Interviewer: The starting design is a 71-residue minibinder against single-stranded DNA-binding protein from Actinomycetes.

Target: MSEIVTVSGLVATTPRHLVTQDGLPITSFRMAASHRRFDRTANKWVDGETNWFTVTAFRQLAINSAGSISKGERVLVTGKLRVRDWDNGERAGTSVEVEAEALGHDLTWGTAIFTRTVLVREPDPADDSESEDESEEELVAAK

Starting binder: QRSLSREEAERVMEQFRSMLAAELEELRKELEKAGSKGKKKKAEAAIEILEEFYEFYNTESFMDMLLNAAQ

Folding the sequences together gives this model.
């Protein structure tokens, strides 16, 4: 059981993408989430502590994120949080990891152009079914 | 689709480490060539970030993530 979190921040490394021999796409990058705080000594707002996240995406999200985000951009990530201690004998630390379930640009900081991933729909004979009521056709409202 | 073998997962981790090692080498060359304080500071910060990222690909945490995602 994993906690689901939503975090936002700066893409701090070039997202790295590869596909395994069995065809599993993977994209991974580091993200910096910084807080603003008021510095009473300088009497102004400054960046405070930075929380670091390692973000990993799989499958279609990995493909789409590798083609959509770059180092230096601001993103929102929702996914499974993992917090792991590690120790390699010389260094020790805590790894804060997010297995992404959704990922996108944080529009607080800019704009983005969206292109839908096209999924081929099976033909449905009812789709070209009769349209006996001609009056309805002339009024299809825009969505 | 079958689960990813542990041996293949280790190869994937090695591929990620190799990409980061190559990027780290490029950054270290940039640090040596940096002519300004700003460029040096940027390169040093980037190296530190990537070194920690490299260590992530040595962990059982990423191994487990790969094995679960392949199912």
């Amino acid at each position: 059981m994993s906690e689901i979190v939503t975090v936002s921040g700066l893409v701090a490394t070039t997202p790295r993408h590869l596909v395994t021999q069995d065809g599993l796409p993977i994209t991974s990058f580091r993200m910096a989430a910084s807080h603003r705080r008021f510095d009473r000594t300088a009497n102004k707002w400054v960046d405070g502590e930075t929380n670091w996240f390692t973000v990993t995406a799989f499958r279609q999200l990995a493909i789409n994120s590798a083609g959509s985000i770059s180092k230096g951009e601001r993103v929102l990530v929702t996914g499974k949080l993992r917090v792991r201690d590690w120790d390699n004998g010389e260094r020790a630390g805590t790894s804060v990891e997010v297995e992404a379930e959704a990922l996108g640009h944080d529009l607080t900081w800019g704009t983005a152009i969206f292109t839908r991933t096209v999924l081929v729909r099976e033909p449905d004979p009812a789709d070209d079914s009769e349209s006996e009521d001609e009056s309805e056709e002339e009024l299809v409202a825009a969505k | 689709q079958r689960s990813l073998s542990r041996e293949e997962a280790e190869r994937v981790m090695e591929q990620f480490r190799s990409m980061l090692a190559a990027e780290l080498e490029e950054l270290r060359k940039e640090l040596e060539k940096a002519g300004s304080k700003g460029k040096k500071k940027k390169a040093e910060a980037a190296i530190e970030i990537l070194e920690e990222f490299y260590e992530f690909y040595n962990t059982e945490s990423f191994m487990d993530m790969l094995l679960n995602a392949a199912q």

How does it sit?

Designer: Three helices lie across the target's strands and neighbouring loops. Helix 1 covers target R16, L18 and T20, helix 2 crosses S28, R30 and T54, and helix 3 reaches F58, R82 and E97. The structures and binding outcomes here are all computer predictions, not measurements. Each trial is compared with the baseline, the best design so far.

Interviewer: What does V12M/F62I do?

Designer: It ranks lower. In helix 1, methionine reaches beyond target T20 to L18, V19 and I26, while position 62 in helix 3 only grazes target T56 either way. The contacts don't explain the drop.

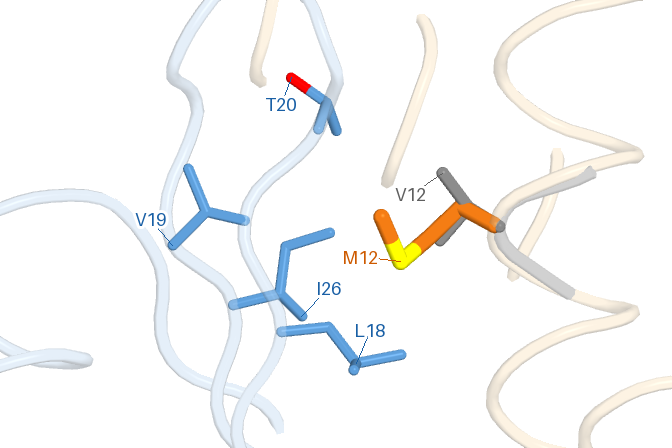
V12M, with the old side chain gray, the new one orange, and target L18, V19, T20 and I26 blue. The close-ups each come from a single predicted structure, whose polar contacts are dashed; some don't hold up in repeat predictions, and the text doesn't count them.

Interviewer: And E23R/F62I?

Designer: Computed binding goes down. E23 in helix 1 forms a salt bridge with target R16, whereas arginine puts positive charge near target R16 and K71. Repulsion is a plausible cause, though F62I is present again and may contribute.

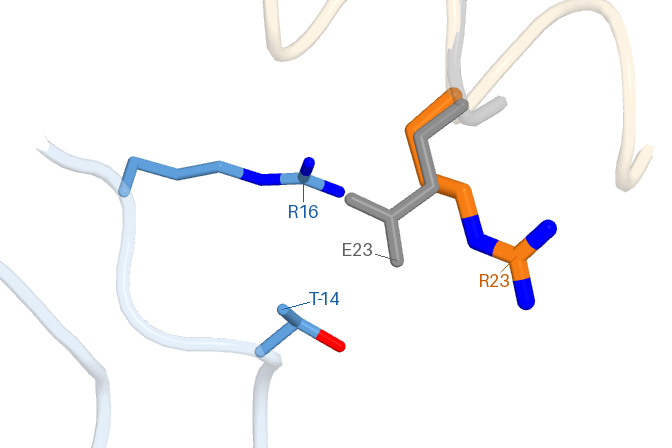
E23R beside target T14 and R16.

Interviewer: How about E23D/S61A/A70L?

Designer: That ranks lower. Aspartate keeps the bridge to target R16, and position 70 stays peripheral. In helix 3, alanine lacks the hydroxyl that S61 offers target E97, and the backbone hydrogen bond to target R82 also goes. Those losses may matter most.

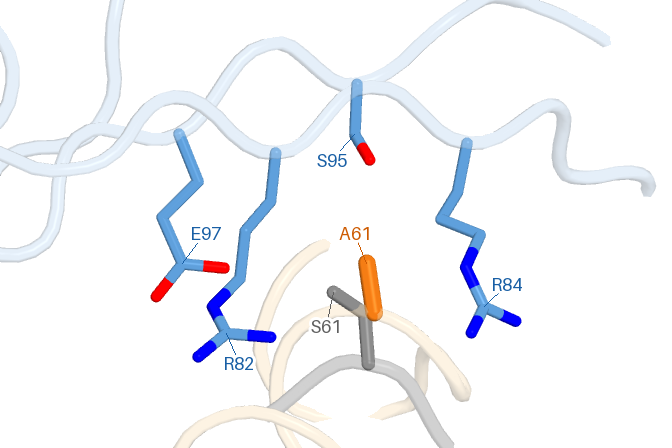
S61A with target R82, R84 and E97.

Interviewer: What happens with E55Y/Q71D?

Designer: Computed binding falls. Position 55 in helix 2 trades a glancing contact with target N88 for one with W86, and the binder's terminal aspartate gains a salt bridge to target R59. Binder I49 loses its packing against target R30, but no clear cause emerges.

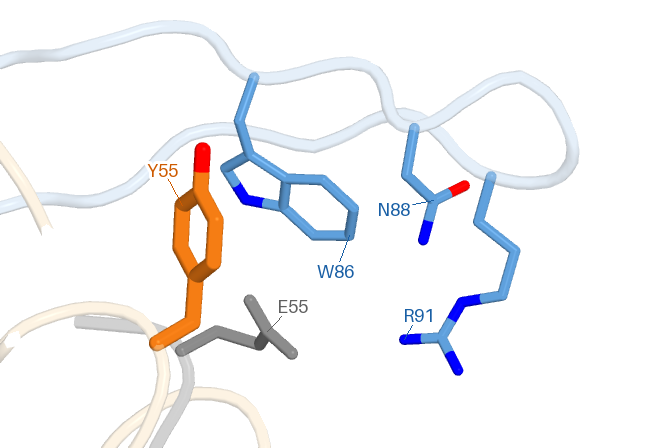
E55Y near target W86, N88 and R91.

Interviewer: What about L50F/E52W, both in helix 2?

Designer: It ranks far lower. Position 50 rests against target T13 as before. The new tryptophan lies against target W86 and G93, but gives up glutamate's salt bridges to R30 and R91. Aromatic bulk seems a poor substitute for an acid beside these arginines.

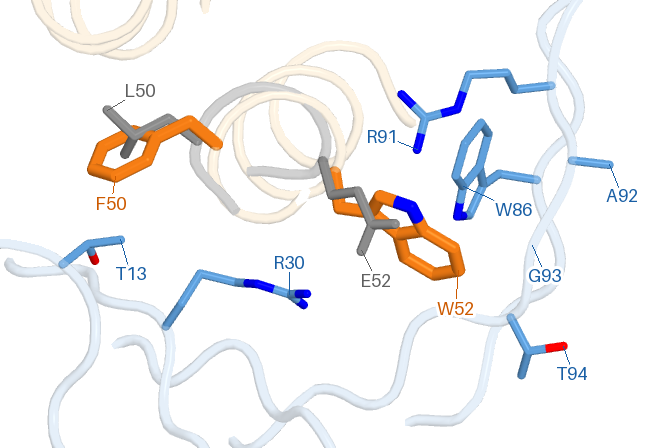
E52W and L50F with target T13, R30, W86 and R91.

Interviewer: And S61D/D64E/M65D in helix 3?

Designer: Computed binding goes down sharply, and the binder has no reliable placement. In the baseline, S61 bonds to target E97, and M65 nestles among target T56, F58, R82 and E99. Aspartates there could repel the glutamates and sacrifice hydrophobic packing.

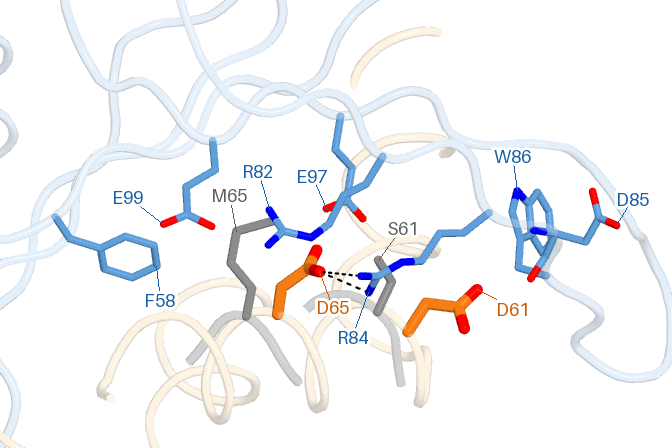
M65D and S61D with target F58, R82, E97 and E99.

Interviewer: Where does F56D/F62W land?

Designer: Lower than the baseline. F56 in helix 2 lies against target T54 and E97. Aspartate bridges to target R30 and hydrogen-bonds to T54 and S95, while binder W62 bonds to target T56 and E97. However, binder I49, F53 and S61 each lose a contact, so the new bonds may come at the expense of the surrounding fit.

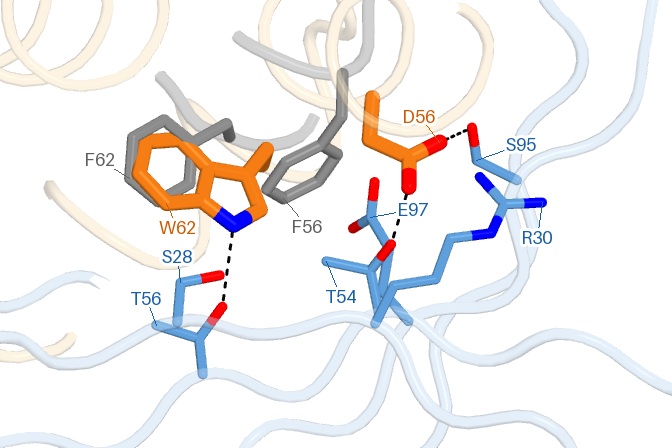
F56D and F62W among target R30, T54, T56, S95 and E97.

Interviewer: How does E52W/F56L fare?

Designer: It ranks far lower, with no trustworthy pose to inspect. The swaps remove the acid paired with target R30 and R91 and the ring over target T54. E52W is a recurring suspect, but its effect is not isolated.

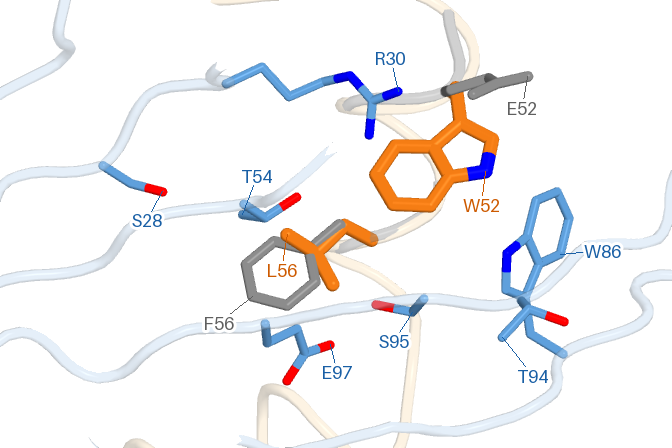
E52W and F56L with target R30, T54, W86 and E97.

Interviewer: What comes of L4V/F53Y?

Designer: Computed binding goes down. V4, in the binder's opening loop, meets target L24. In helix 2, tyrosine keeps most of phenylalanine's packing and adds hydrogen bonds to target S28 and the F29 backbone. Burying a hydroxyl has a cost, but these contacts leave the result unexplained.

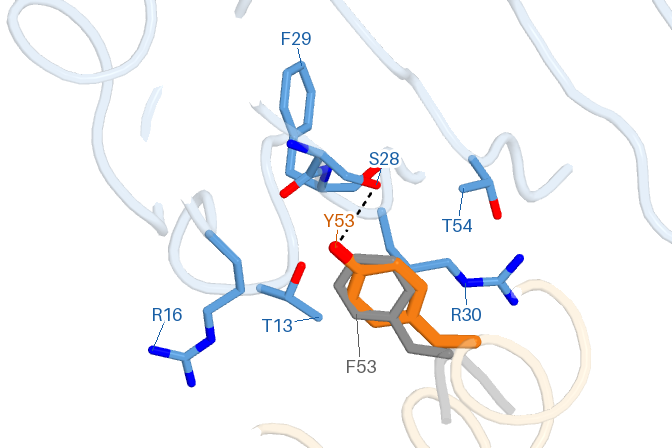
F53Y among target T13, S28, F29, R30 and T54.

Interviewer: And F16L/E23A in helix 1?

Designer: The pair ranks lower. F16 spans target R16, L18 and I26, whereas leucine keeps only L18. Alanine cannot form the salt bridge to target R16. Both swaps probably loosen this helix's hold.

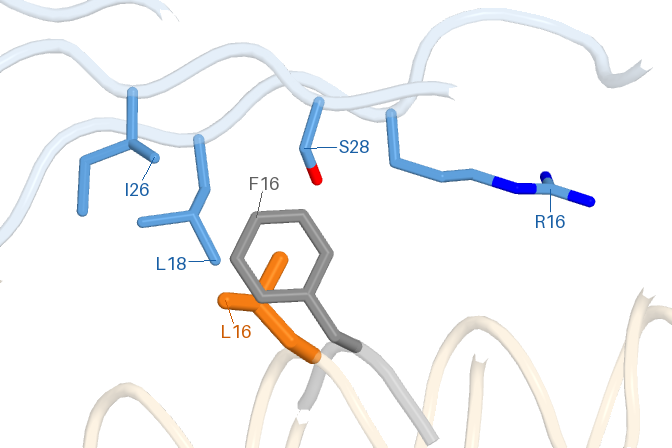
F16L beside target R16, L18 and I26.

Interviewer: What does F56Q/A69D give?

Designer: A large drop in computed binding. Glutamine replaces ring packing with hydrogen bonds to target R30, T54 and S95. In helix 3, A69 sits against target F58 and bonds through its backbone to R59. Aspartate instead pairs with target R82, close to the negative E99. Lost nonpolar contact and repulsion could both contribute.

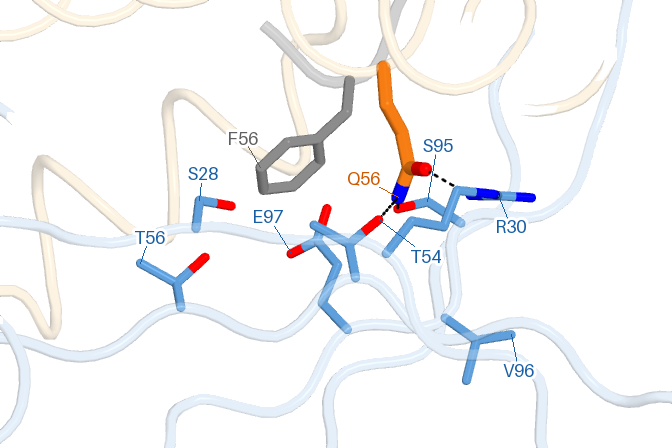
F56Q with target R30, T54, S95 and E97.

Interviewer: How about F53I/N68R?

Designer: It ranks higher and becomes the baseline. Isoleucine keeps target F29, R30 and T54 while releasing T13 and S28, and binder F16 and Y57 now pack against that serine. In helix 3, N68 has no lasting partner, but the longer arginine bridges to target E99, despite nearby K80 and R82. Either swap could be responsible.

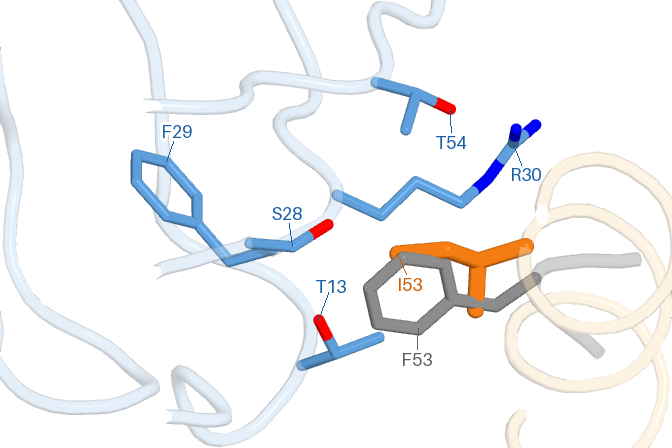
F53I among target T13, S28, F29, R30 and T54.

Interviewer: What happens with E8A/E55K/S61K?

Designer: Computed binding goes down steeply, and the pose becomes uncertain. E8A removes an acid near target D22, but the lysines replace residues that hydrogen-bond to target N88 and E97. Positive charge at 61 may also sit badly beside target R82 and R84.

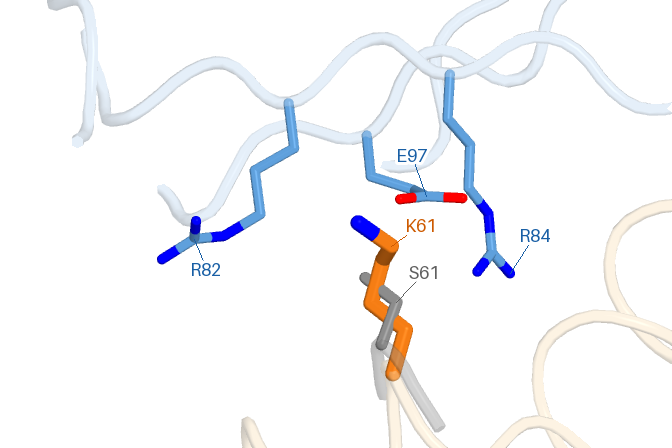
S61K with target R82, R84 and E97.

Interviewer: And A46E/Y57F, both in helix 2?

Designer: Computed binding goes up, and both swaps carry forward. Glutamate reaches target K71 for a salt bridge where alanine has no steady contact. Phenylalanine stays against target S28 without tyrosine's hydrogen bond, and binder L66 gains target I26. The hydroxyl appears dispensable, though the credit can't be divided.

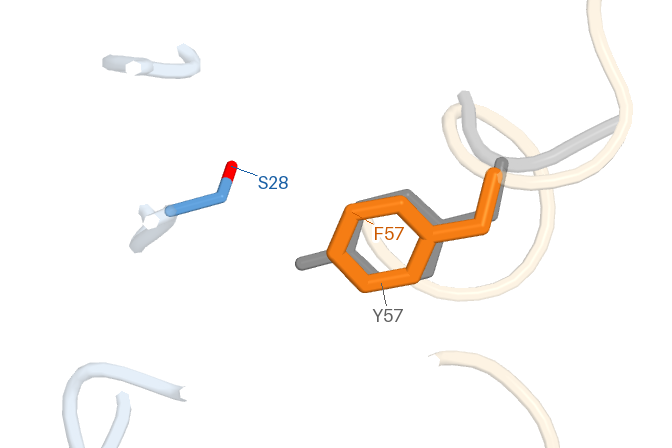
Y57F beside target S28.

Interviewer: Where does L50F/E51D land?

Designer: It ranks lower. Position 50 still meets target T13, the shorter acid at 51 loses a faint contact with target R91, and binder I49 stops packing against target R30. L50F appears in another losing pair, so its bulk may be unhelpful.

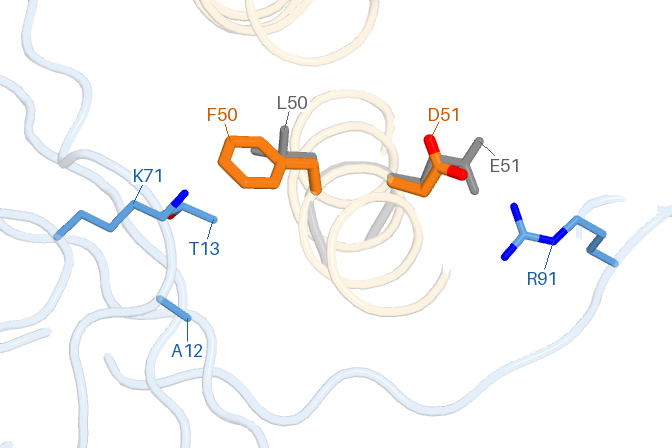
L50F and E51D near target T13, K71 and R91.

Interviewer: What about E23N/F57K?

Designer: That ranks far lower, and the binder cannot be placed with confidence. Asparagine removes the charge paired with target R16. Lysine replaces the ring against target S28, possibly forcing a charge into a packed region.

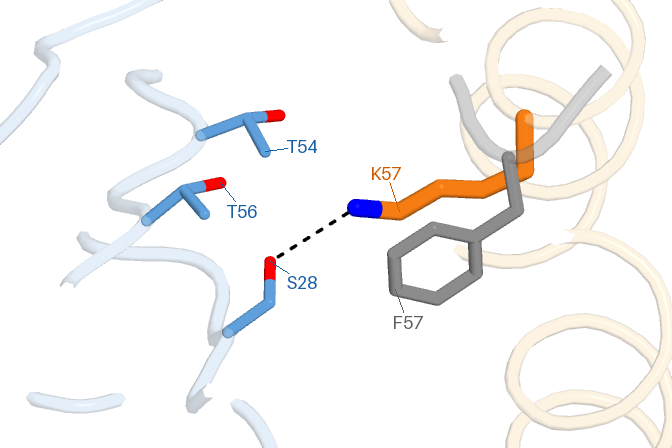
F57K with target S28, T54 and T56.

Interviewer: How does S3P/I53W/T59S fare?

Designer: It ranks higher, giving a new baseline. Tryptophan spreads across target T13, R16, S28, F29 and R30 and hydrogen-bonds to S28, though it leaves T54. In the binder's loops, S59 now meets target R84, while position 3 still only brushes target D22. Binder E51 and E52 gain bridges to target R91 and R30, respectively. The broad ring is an appealing explanation, but the swaps arrive together.

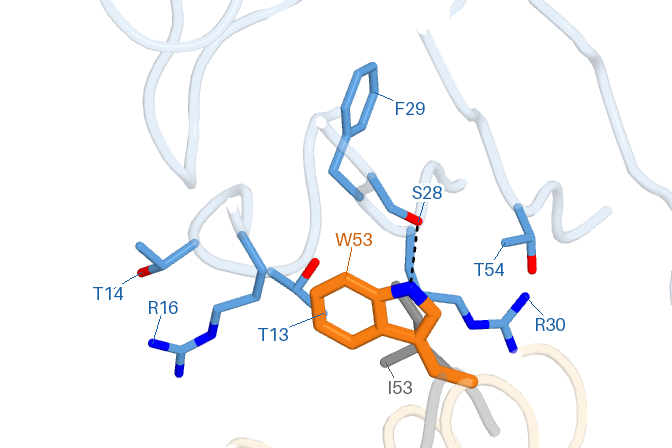
I53W among target T13, R16, S28, F29 and R30.

Interviewer: And E52Q/S59W?

Designer: Computed binding goes down a long way. Neutral glutamine loses the salt bridge to target R30, and tryptophan at 59 leaves target R84 without finding another steady partner. The binder shifts, and its E51 and W53 lose their bonds to target R91 and S28. Lost charge, added loop bulk or both may unsettle it.

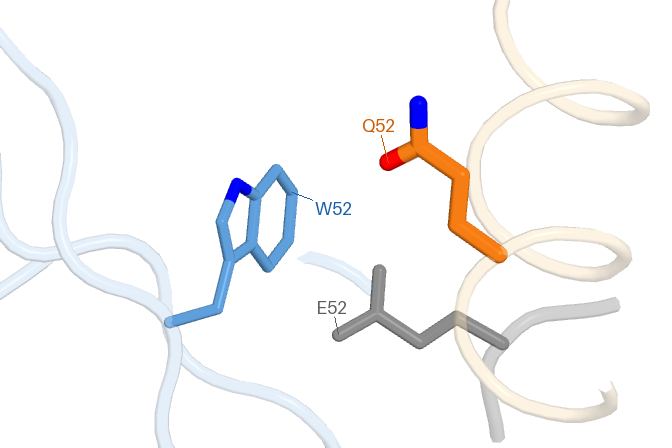
E52Q near target W52, with the old binder laid onto the new pose.

Interviewer: Which design is best overall?

Designer: The one carrying S3P/A46E/F53W/Y57F/T59S/N68R. It ranks far higher than the start, with a confidently predicted interface.

Final binder: QRPLSREEAERVMEQFRSMLAAELEELRKELEKAGSKGKKKKAEAEIEILEEWYEFFNSESFMDMLLRAAQ

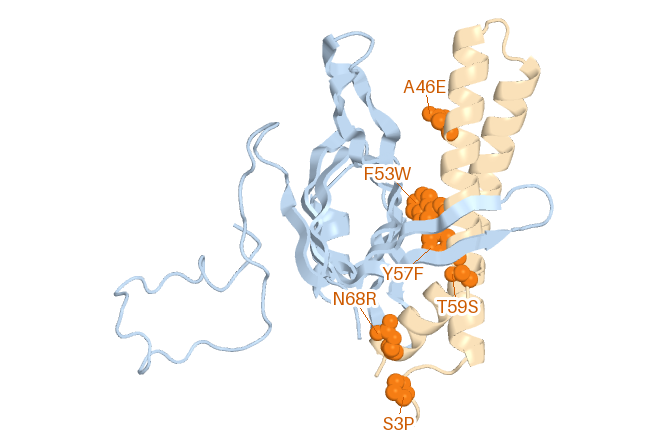
The final complex, with the target pale blue, the binder pale orange and side chains that differ from the start as orange spheres.

Interviewer: What does this target want from a binder?

Designer: The predictions favor a nonpolar core edged with matched charges, although grouped swaps make each preference an inference. Binder F16 and M19 cover target R16 and L18. Aromatic W53, F56 and F57 cover the strands around target S28 and T54, while binder M65 and the small A69 meet target F58.

Around that core, they favor acids at binder 23 and 52, facing target R16 and R30, with E48 and E51 facing target R91. Serine at 61 suits target E97, and arginine at 68 can reach target E99.

They disfavor removing the negative charge at 23 or 52, replacing the serine at 61, and putting charged or strongly polar side chains at 56, 57, 65 or 69. Extra hydrogen bonds alone are a poor guide, since several designs gain them and still rank lower.